The target is a DUF7668 domain-containing protein from Capnocytophaga.

Target sequence: MDLHINDFKPLIEELVSNISSNNYNAILEKDQYGRTNIEDIKRIVSEYNHTITVLPNNAFKEASVYYIEKVKRLDIYIPLWTIEEGRSDLVLFLSGYIINCVPKIEINDLLVY

Starting minibinder sequence: SEEEFERIERIHRALNEILDELLINGTDEELIEAFRRIVEEFKEETSPRVRRAYIRILKQFRAIAKQNGFDTEGLQELIRELE

Predicted structure:
Amino acid sequence: MDLHINDFKPLIEELVSNISSNNYNAILEKDQYGRTNIEDIKRIVSEYNHTITVLPNNAFKEASVYYIEKVKRLDIYIPLWTIEEGRSDLVLFLSGYIINCVPKIEINDLLVY
Amino acid sequence: SEEEFERIERIHRALNEILDELLINGTDEELIEAFRRIVEEFKEETSPRVRRAYIRILKQFRAIAKQNGFDTEGLQELIRELE
Repeated sequence: MDLHINDFKPLIEELVSNISSNNYNAILEKDQYGRTNIEDIKRIVSEYNHTITVLPNNAFKEASVYYIEKVKRLDIYIPLWTIEEGRSDLVLFLSGYIINCVPKIEINDLLVY
Repeated sequence: SEEEFERIERIHRALNEILDELLINGTDEELIEAFRRIVEEFKEETSPRVRRAYIRILKQFRAIAKQNGFDTEGLQELIRELE
């Protein structure tokens, strides 16, 4: 009934892998930019000027998760990691939905804390 | 610090909640008024990190509002007051 971050974990891992490998077209092909766009995400990543990695095993323990019952949406804040820092000041704000029994995610913001 | 990150996240959640609601059914004036209330709540913020982060958040949200057809001159003025 309720949504859980585990419903979206493989999608989130893939999204971060695509960001970390500069595969911005894959994010577009999966329709995952939401209210953001390729130019803005690329700019934020470039300006941060550190090397984003895939999420480590413990990354999901650091996530903040909020279920919005009214619209059946899971809002997720998950920090990103970089080679230089470990846990970085970058935080990916995502929304997750189940549409026709298919989980989907999209980016709402890429934040610098 | 973890406390600063929690404060930044709380500010972002409050502003995002307003944005979500008002982009669908709101006016420029309602958006500006709601954002001003949140800013007033945090005007005593002393952490330079938290302050810089919420100014960045306001700038990002102004850009989103502008993309969605809002007149954002009032939001731009609000941001200028904080800088």

All structures and binding effects described here are computed predictions, not experimental measurements.

## Design 1: Q60H

Q60, in the binder's third helix, only grazes the target's D109, L110 and L111. In our computational screen, Q60H is predicted to weaken binding greatly. The variant cannot be placed reliably on the target, so there are no new contacts to explain the loss. The starting sequence remains the running best.

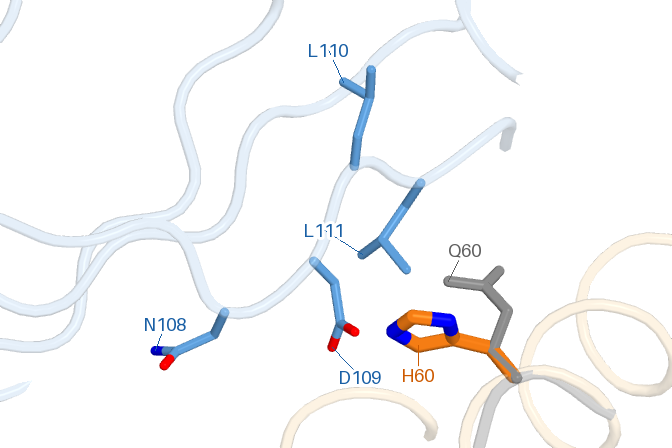
Q60H laid onto the starting design's pose, with the old side chain in gray, the new one in orange and target residues N108, D109, L110 and L111 in blue. Here and below, any dashes link polar atoms that lie close in one sampled model; the text counts only contacts that most of the models share.

## Design 2: A63R

A63, also in the binder's third helix, has no lasting contact with the target. The A63R variant is assessed here, and its predicted binding is stronger than that of the running best, so the mutation is carried forward.

The new arginine lies near the target's R43, a pairing of positive charges that would normally be unfavorable. Elsewhere, binder H12 trades a hydrogen bond with target Y77 for one with target Y113, and binder E9 settles against target Y66. The benefit may come from a shift in how the binder sits, since the local contacts do not explain it.

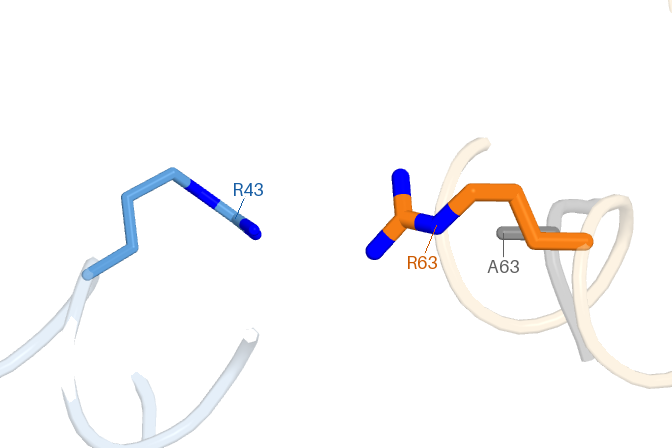
The binder's A63R mutation, shown with target residue R43.

## Design 3: Q67R

Binder Q67 lies one helical turn further along and likewise has no regular partner on the target. For Q67R, the prediction is an improvement, and this design becomes the running best.

R67 forms a salt bridge with the target's D40 and a hydrogen bond to the backbone of the target's R35. Arginine probably suits this site because its long side chain ends in a positive group that can donate several hydrogen bonds, serving both an acid and a backbone carbonyl. Packing shifts too, with binder F5 now meeting target P79, and binder H12 and A53 resting against target Y113.

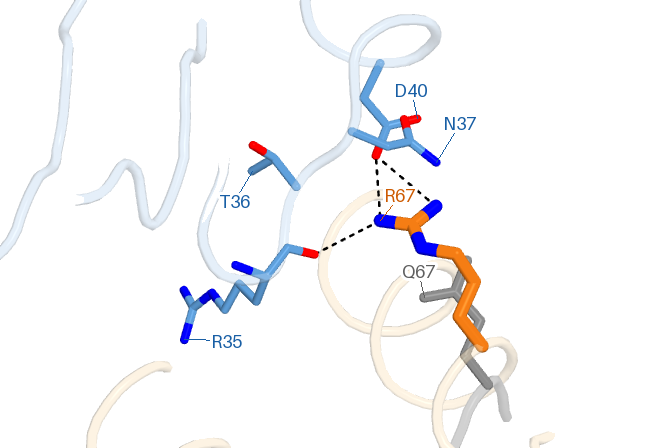
The binder's Q67R mutation, shown with target residues R35, T36, N37 and D40.

## Design 4: Q60H with R63 and R67

Q60H now enters a binder that carries both new arginines, in which Q60 hydrogen bonds to the target's D40 and R43. Predicted affinity for the target worsens, and glutamine stays.

H60 lies against the target's D109 and hydrogen bonds to it instead. The shorter, stiffer histidine may be unable to bridge D40 and R43 as glutamine's amide does. Notice that Q60 has different partners here than at the start: a residue's role can change when its neighbors do.

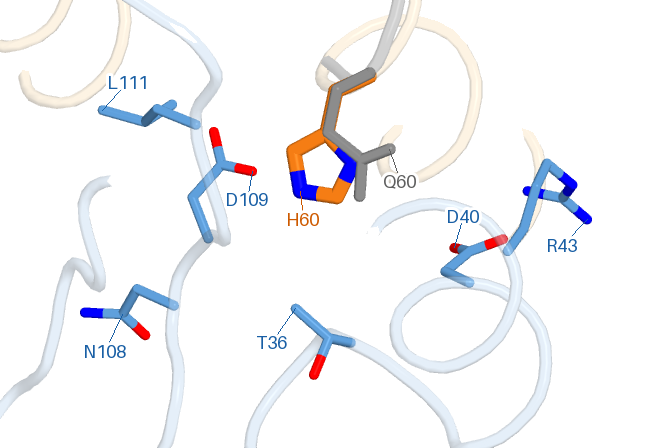
The binder's Q60H mutation, shown with target residues including D40, R43 and D109.

## Design 5: N16S

N16, in the binder's first helix, hydrogen bonds to the target's R35 and rests against its F93. The N16S change seems to hurt predicted binding and is not kept.

Serine preserves the hydrogen bond but no longer reaches F93, which suggests that the side chain's size matters as well as its polarity. Binder F5 also loses its packing with target P79 and V91, so the cost may not be entirely local.

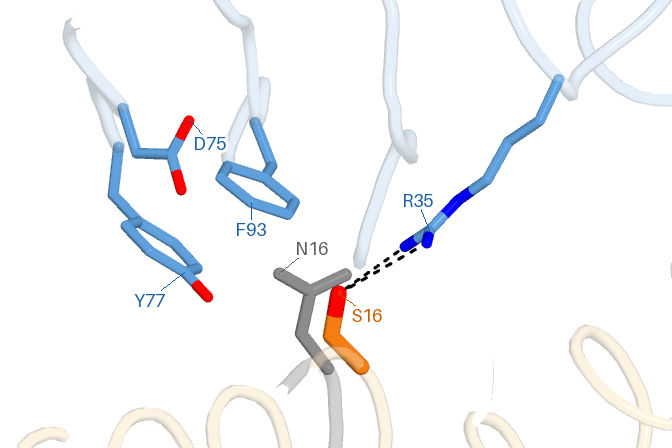
The binder's N16S mutation, shown with target residues R35, D75, Y77 and F93.

## Design 6: L15T

Binder L15, in the first helix, makes no consistent contact with the target. In the screen, L15T is predicted to leave binding about the same, and leucine is retained.

Threonine does not engage the target either, which is probably why a smaller, more polar residue is tolerated. Binder R56 picks up a contact with target L111, and binder Q60 with target D109, but extra contacts need not add up to a better design.

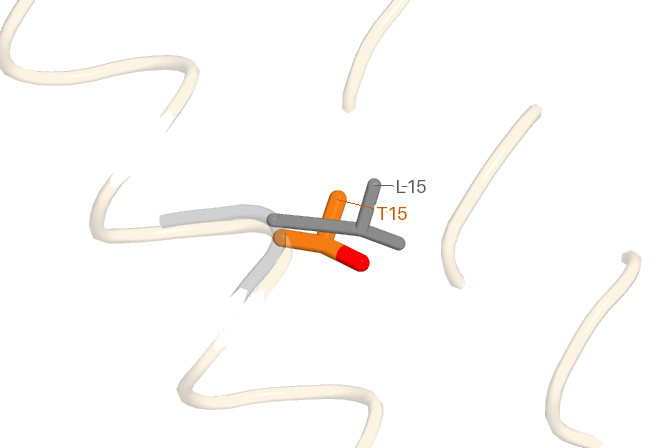
The binder's L15T mutation, with no target residue close enough to be drawn.

## Design 7: N16D

N16D puts an acid in place of the binder asparagine that touches the target's R35 and F93. This variant's computed binding is on par with that of the running best, which keeps N16.

D16 makes a salt bridge with R35 and still lies against F93, but it also brings a negative charge near the target's D75. The attraction and repulsion may roughly cancel. Aspartate is nearly the same size as asparagine, so the contrast with serine supports the idea that reaching F93 matters.

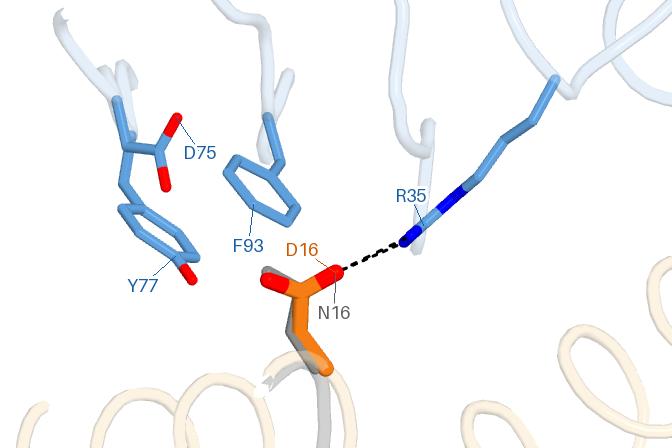
The binder's N16D mutation, shown with target residues R35, D75, Y77 and F93.

## Design 8: R49Y

R49, near the start of the binder's third helix, forms a salt bridge with D89 in a target loop. R49Y amounts to a predicted setback and is dropped.

Tyrosine finds no stable contact with the target, and binder Q60 loses its hydrogen bond to target D40. The likeliest cause is the missing charge pair, since tyrosine is large but neutral.

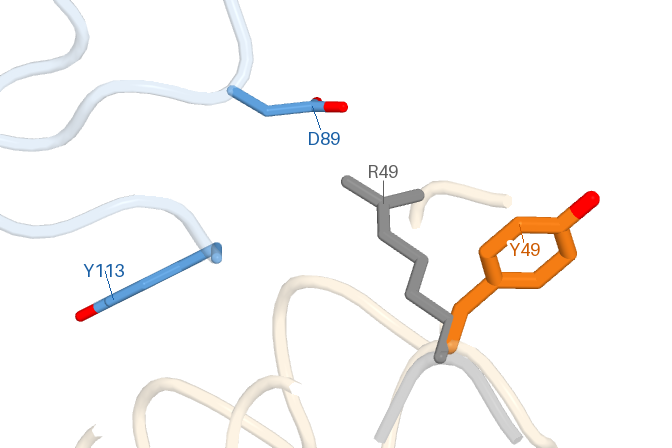
The binder's R49Y mutation, shown with target residues D89 and Y113.

## Design 9: R67Y

Binder R67 pairs with the target's D40 and hydrogen bonds to the backbone of its R35. With R67Y, predicted affinity falls sharply, so arginine stays.

The tyrosine ring leans on the target's N37 but replaces neither polar interaction. Binder Q60 also lets go of D40 and bonds to target D109. The target's D40 thus loses both of these partners, and ring packing appears to be poor compensation.

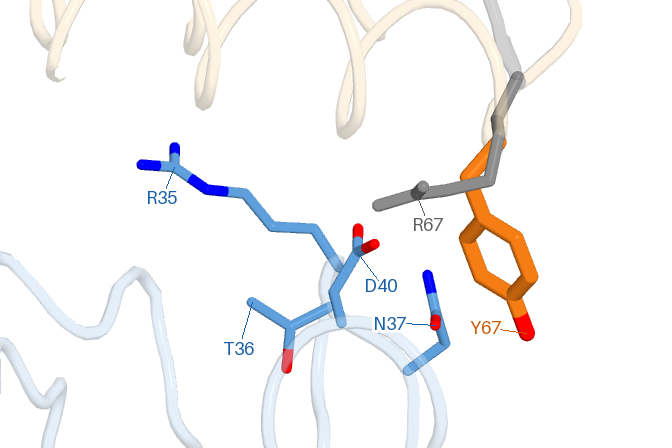
The binder's R67Y mutation, shown with target residues R35, T36, N37 and D40.

## Design 10: F61V

F61, in the binder's third helix, makes only glancing contact with the target's R35 and D109. The F61V change appears to hurt modelled binding, and the running best is unchanged.

Valine has no persistent contact with the target, and the neighboring binder Q60 switches from target D40 to target D109. The large phenylalanine ring may support the binder's own helical packing and so help position Q60. If so, a residue can matter while hardly meeting the target at all.

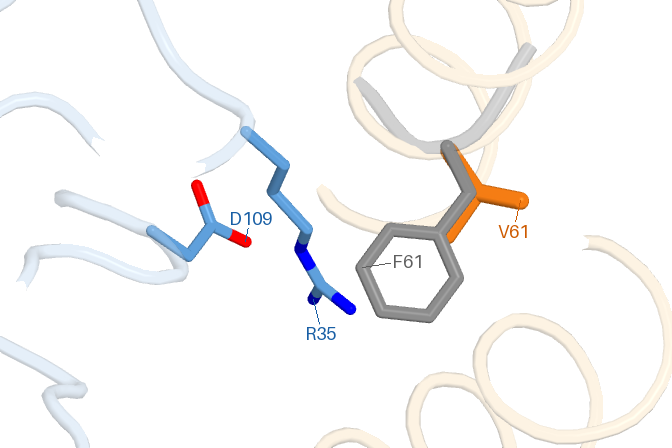
The binder's F61V mutation, shown with target residues R35 and D109.

## Design 11: R49L

R49L places a branched hydrophobic residue where the binder's arginine pairs with target D89. Our screen predicts much weaker binding, and the mutation is discarded.

Leucine merely brushes the target's Y113 and cannot form the salt bridge. In the first helix, binder F5 loses its packing with target P79 and V91, as does binder E9 with target Y113. Removing the charge pair may therefore unsettle a wider part of the interface.

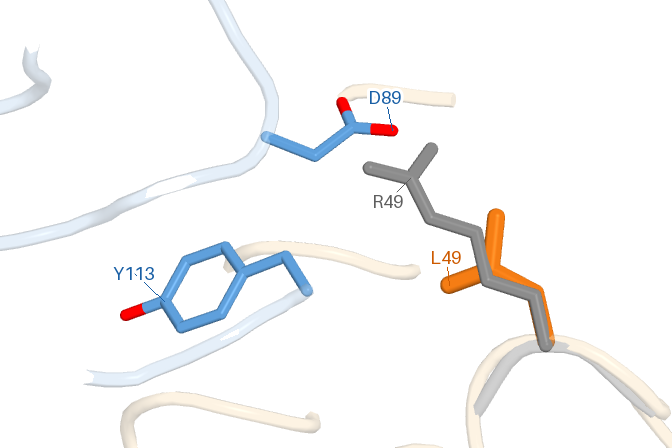
The binder's R49L mutation, shown with target residues D89 and Y113.

## Design 12: R49M

R49M replaces the same binder arginine, the partner of target D89, with a flexible, uncharged side chain. The variant's predicted binding is weaker than that of the running best, so R49 remains.

Methionine only skims the target's Y113, and the salt bridge is again absent. Aromatic, branched and flexible replacements all fall short here, which points to the positive charge as the feature that matters.

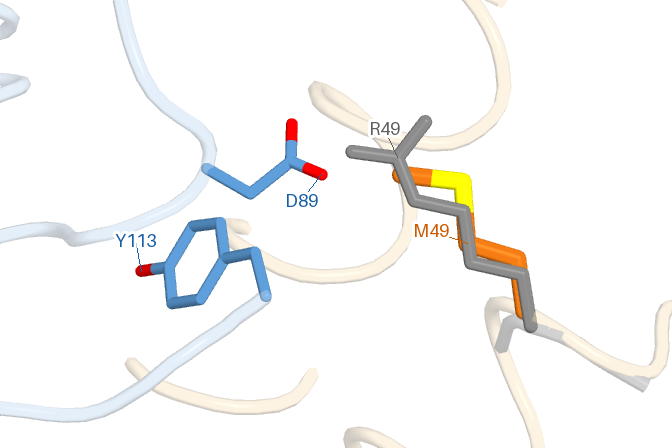
The binder's R49M mutation, shown with target residues D89 and Y113.

## Design 13: R63H

Binder R63 sits close to the target's R43, which is also positive. For R63H, the computed result is a major setback, and arginine is kept.

Histidine makes only faint contact with the target's D40, while binder F5 loses its packing with target P79 and V91, and binder H12 its packing with target Y113. Arginine thus outperforms both alanine and histidine despite the like charge nearby. It may influence the binder's overall placement, but its own contacts leave the preference unexplained.

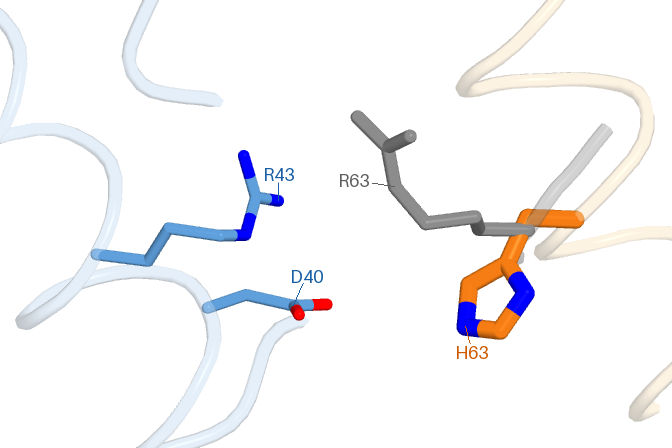
The binder's R63H mutation, shown with target residues D40 and R43.

## Design 14: R13E

R13, in the binder's first helix, lies against Y66 and Y77 on the target's strands. With the charge reversal R13E, predicted affinity worsens, and the mutation is not carried forward.

Glutamate still touches both tyrosines and adds a hydrogen bond to Y77, but it also presses against the target's D75. Repulsion between the two acids probably outweighs the new bond, and the loss of binder F5's packing with target P79 and V91 may add to the cost.

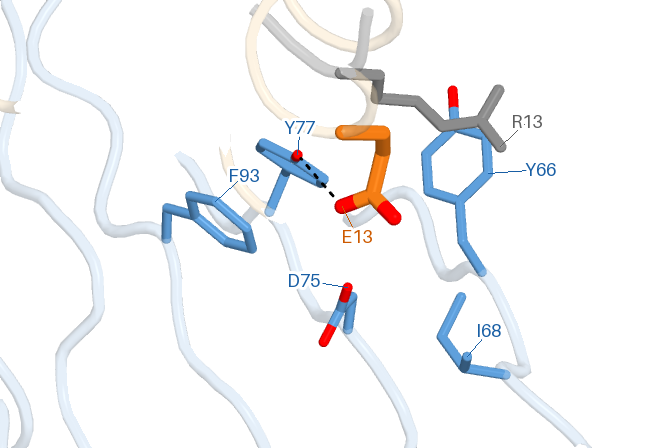
The binder's R13E mutation, shown with target residues Y66, I68, D75, Y77 and F93.

## Design 15: E9L

Binder E9, in the first helix, hydrogen bonds to the target's S64 and Y66 and nestles against its Y77 and Y113. The E9L change seems to hurt predicted binding badly, so glutamate stays.

Leucine contacts Y66 and Y77, but its side chain cannot accept hydrogen bonds. Binder E2 also loses its salt bridge with target R87. A patch rich in tyrosines can look like a home for a hydrophobic residue, yet here the hydroxyl groups of S64 and Y66 appear to need a polar partner.

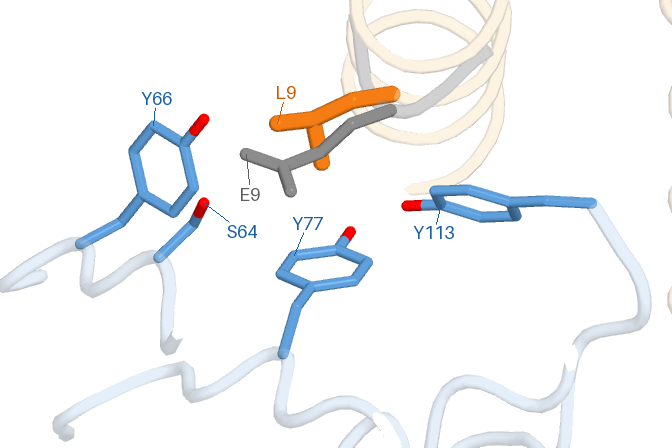
The binder's E9L mutation, shown with target residues S64, Y66, Y77 and Y113.

## Design 16: E2D

E2, at the start of the binder's first helix, forms a salt bridge with the target's R87. In the screen, E2D is predicted to leave binding essentially unchanged, and E2 is retained.

The shorter aspartate makes the same salt bridge. R87 is a long side chain on a loop, so it can probably adjust to either acid.

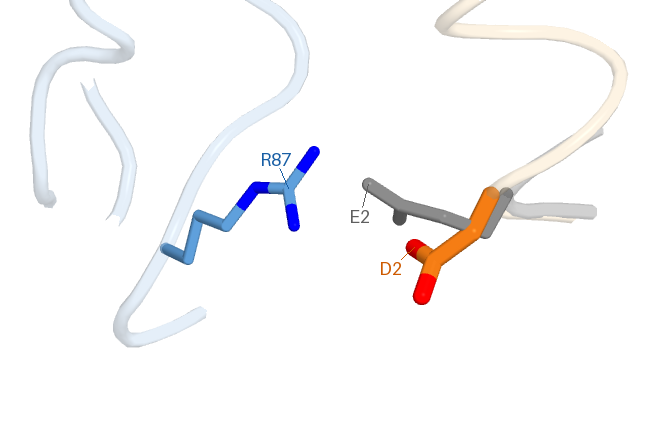
The binder's E2D mutation, shown with target residue R87.

## What this target wants from a binder

The best design overall is design 3, which carries A63R and Q67R. Its interface is modelled with confidence, and its predicted binding is far stronger than that of the starting minibinder.

Final sequence: SEEEFERIERIHRALNEILDELLINGTDEELIEAFRRIVEEFKEETSPRVRRAYIRILKQFRRIAKRNGFDTEGLQELIRELE

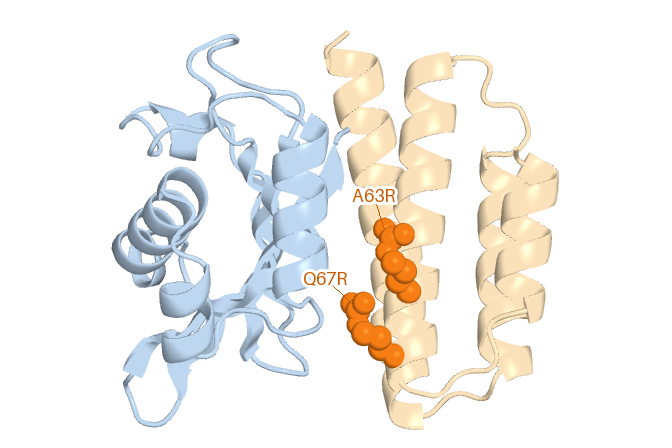
The whole final complex, with the target in pale blue, the binder in pale orange and the side chains introduced by A63R and Q67R as orange spheres.

Along the binder's first helix, the predictions favor side chains that combine packing with polar contacts. Glutamate suits position 9, where it meets the hydroxyls of target S64 and Y66, and arginine is preferred to glutamate at position 13, near target D75. Position 16 accepts asparagine or aspartate, both of which reach target R35 and F93, and position 2 accepts either acid opposite target R87. Binder F5, I8 and H12 gather around target Y113, and binder D20 pairs with target R73, although no mutation tests these positions.

Along the third helix, the predictions favor arginines facing the target's acids, at position 49 for D89 and at position 67 for D40. They also favor glutamine at position 60, linking target D40 and R43, along with arginine at 63 and phenylalanine at 61, whose contributions may be indirect.

The changes to avoid, on these predictions, are uncharged replacements at binder positions 49 and 67, histidine at 60 or 63, a hydrophobic residue such as leucine at 9, an acid at 13, and smaller side chains such as serine at 16 or valine at 61.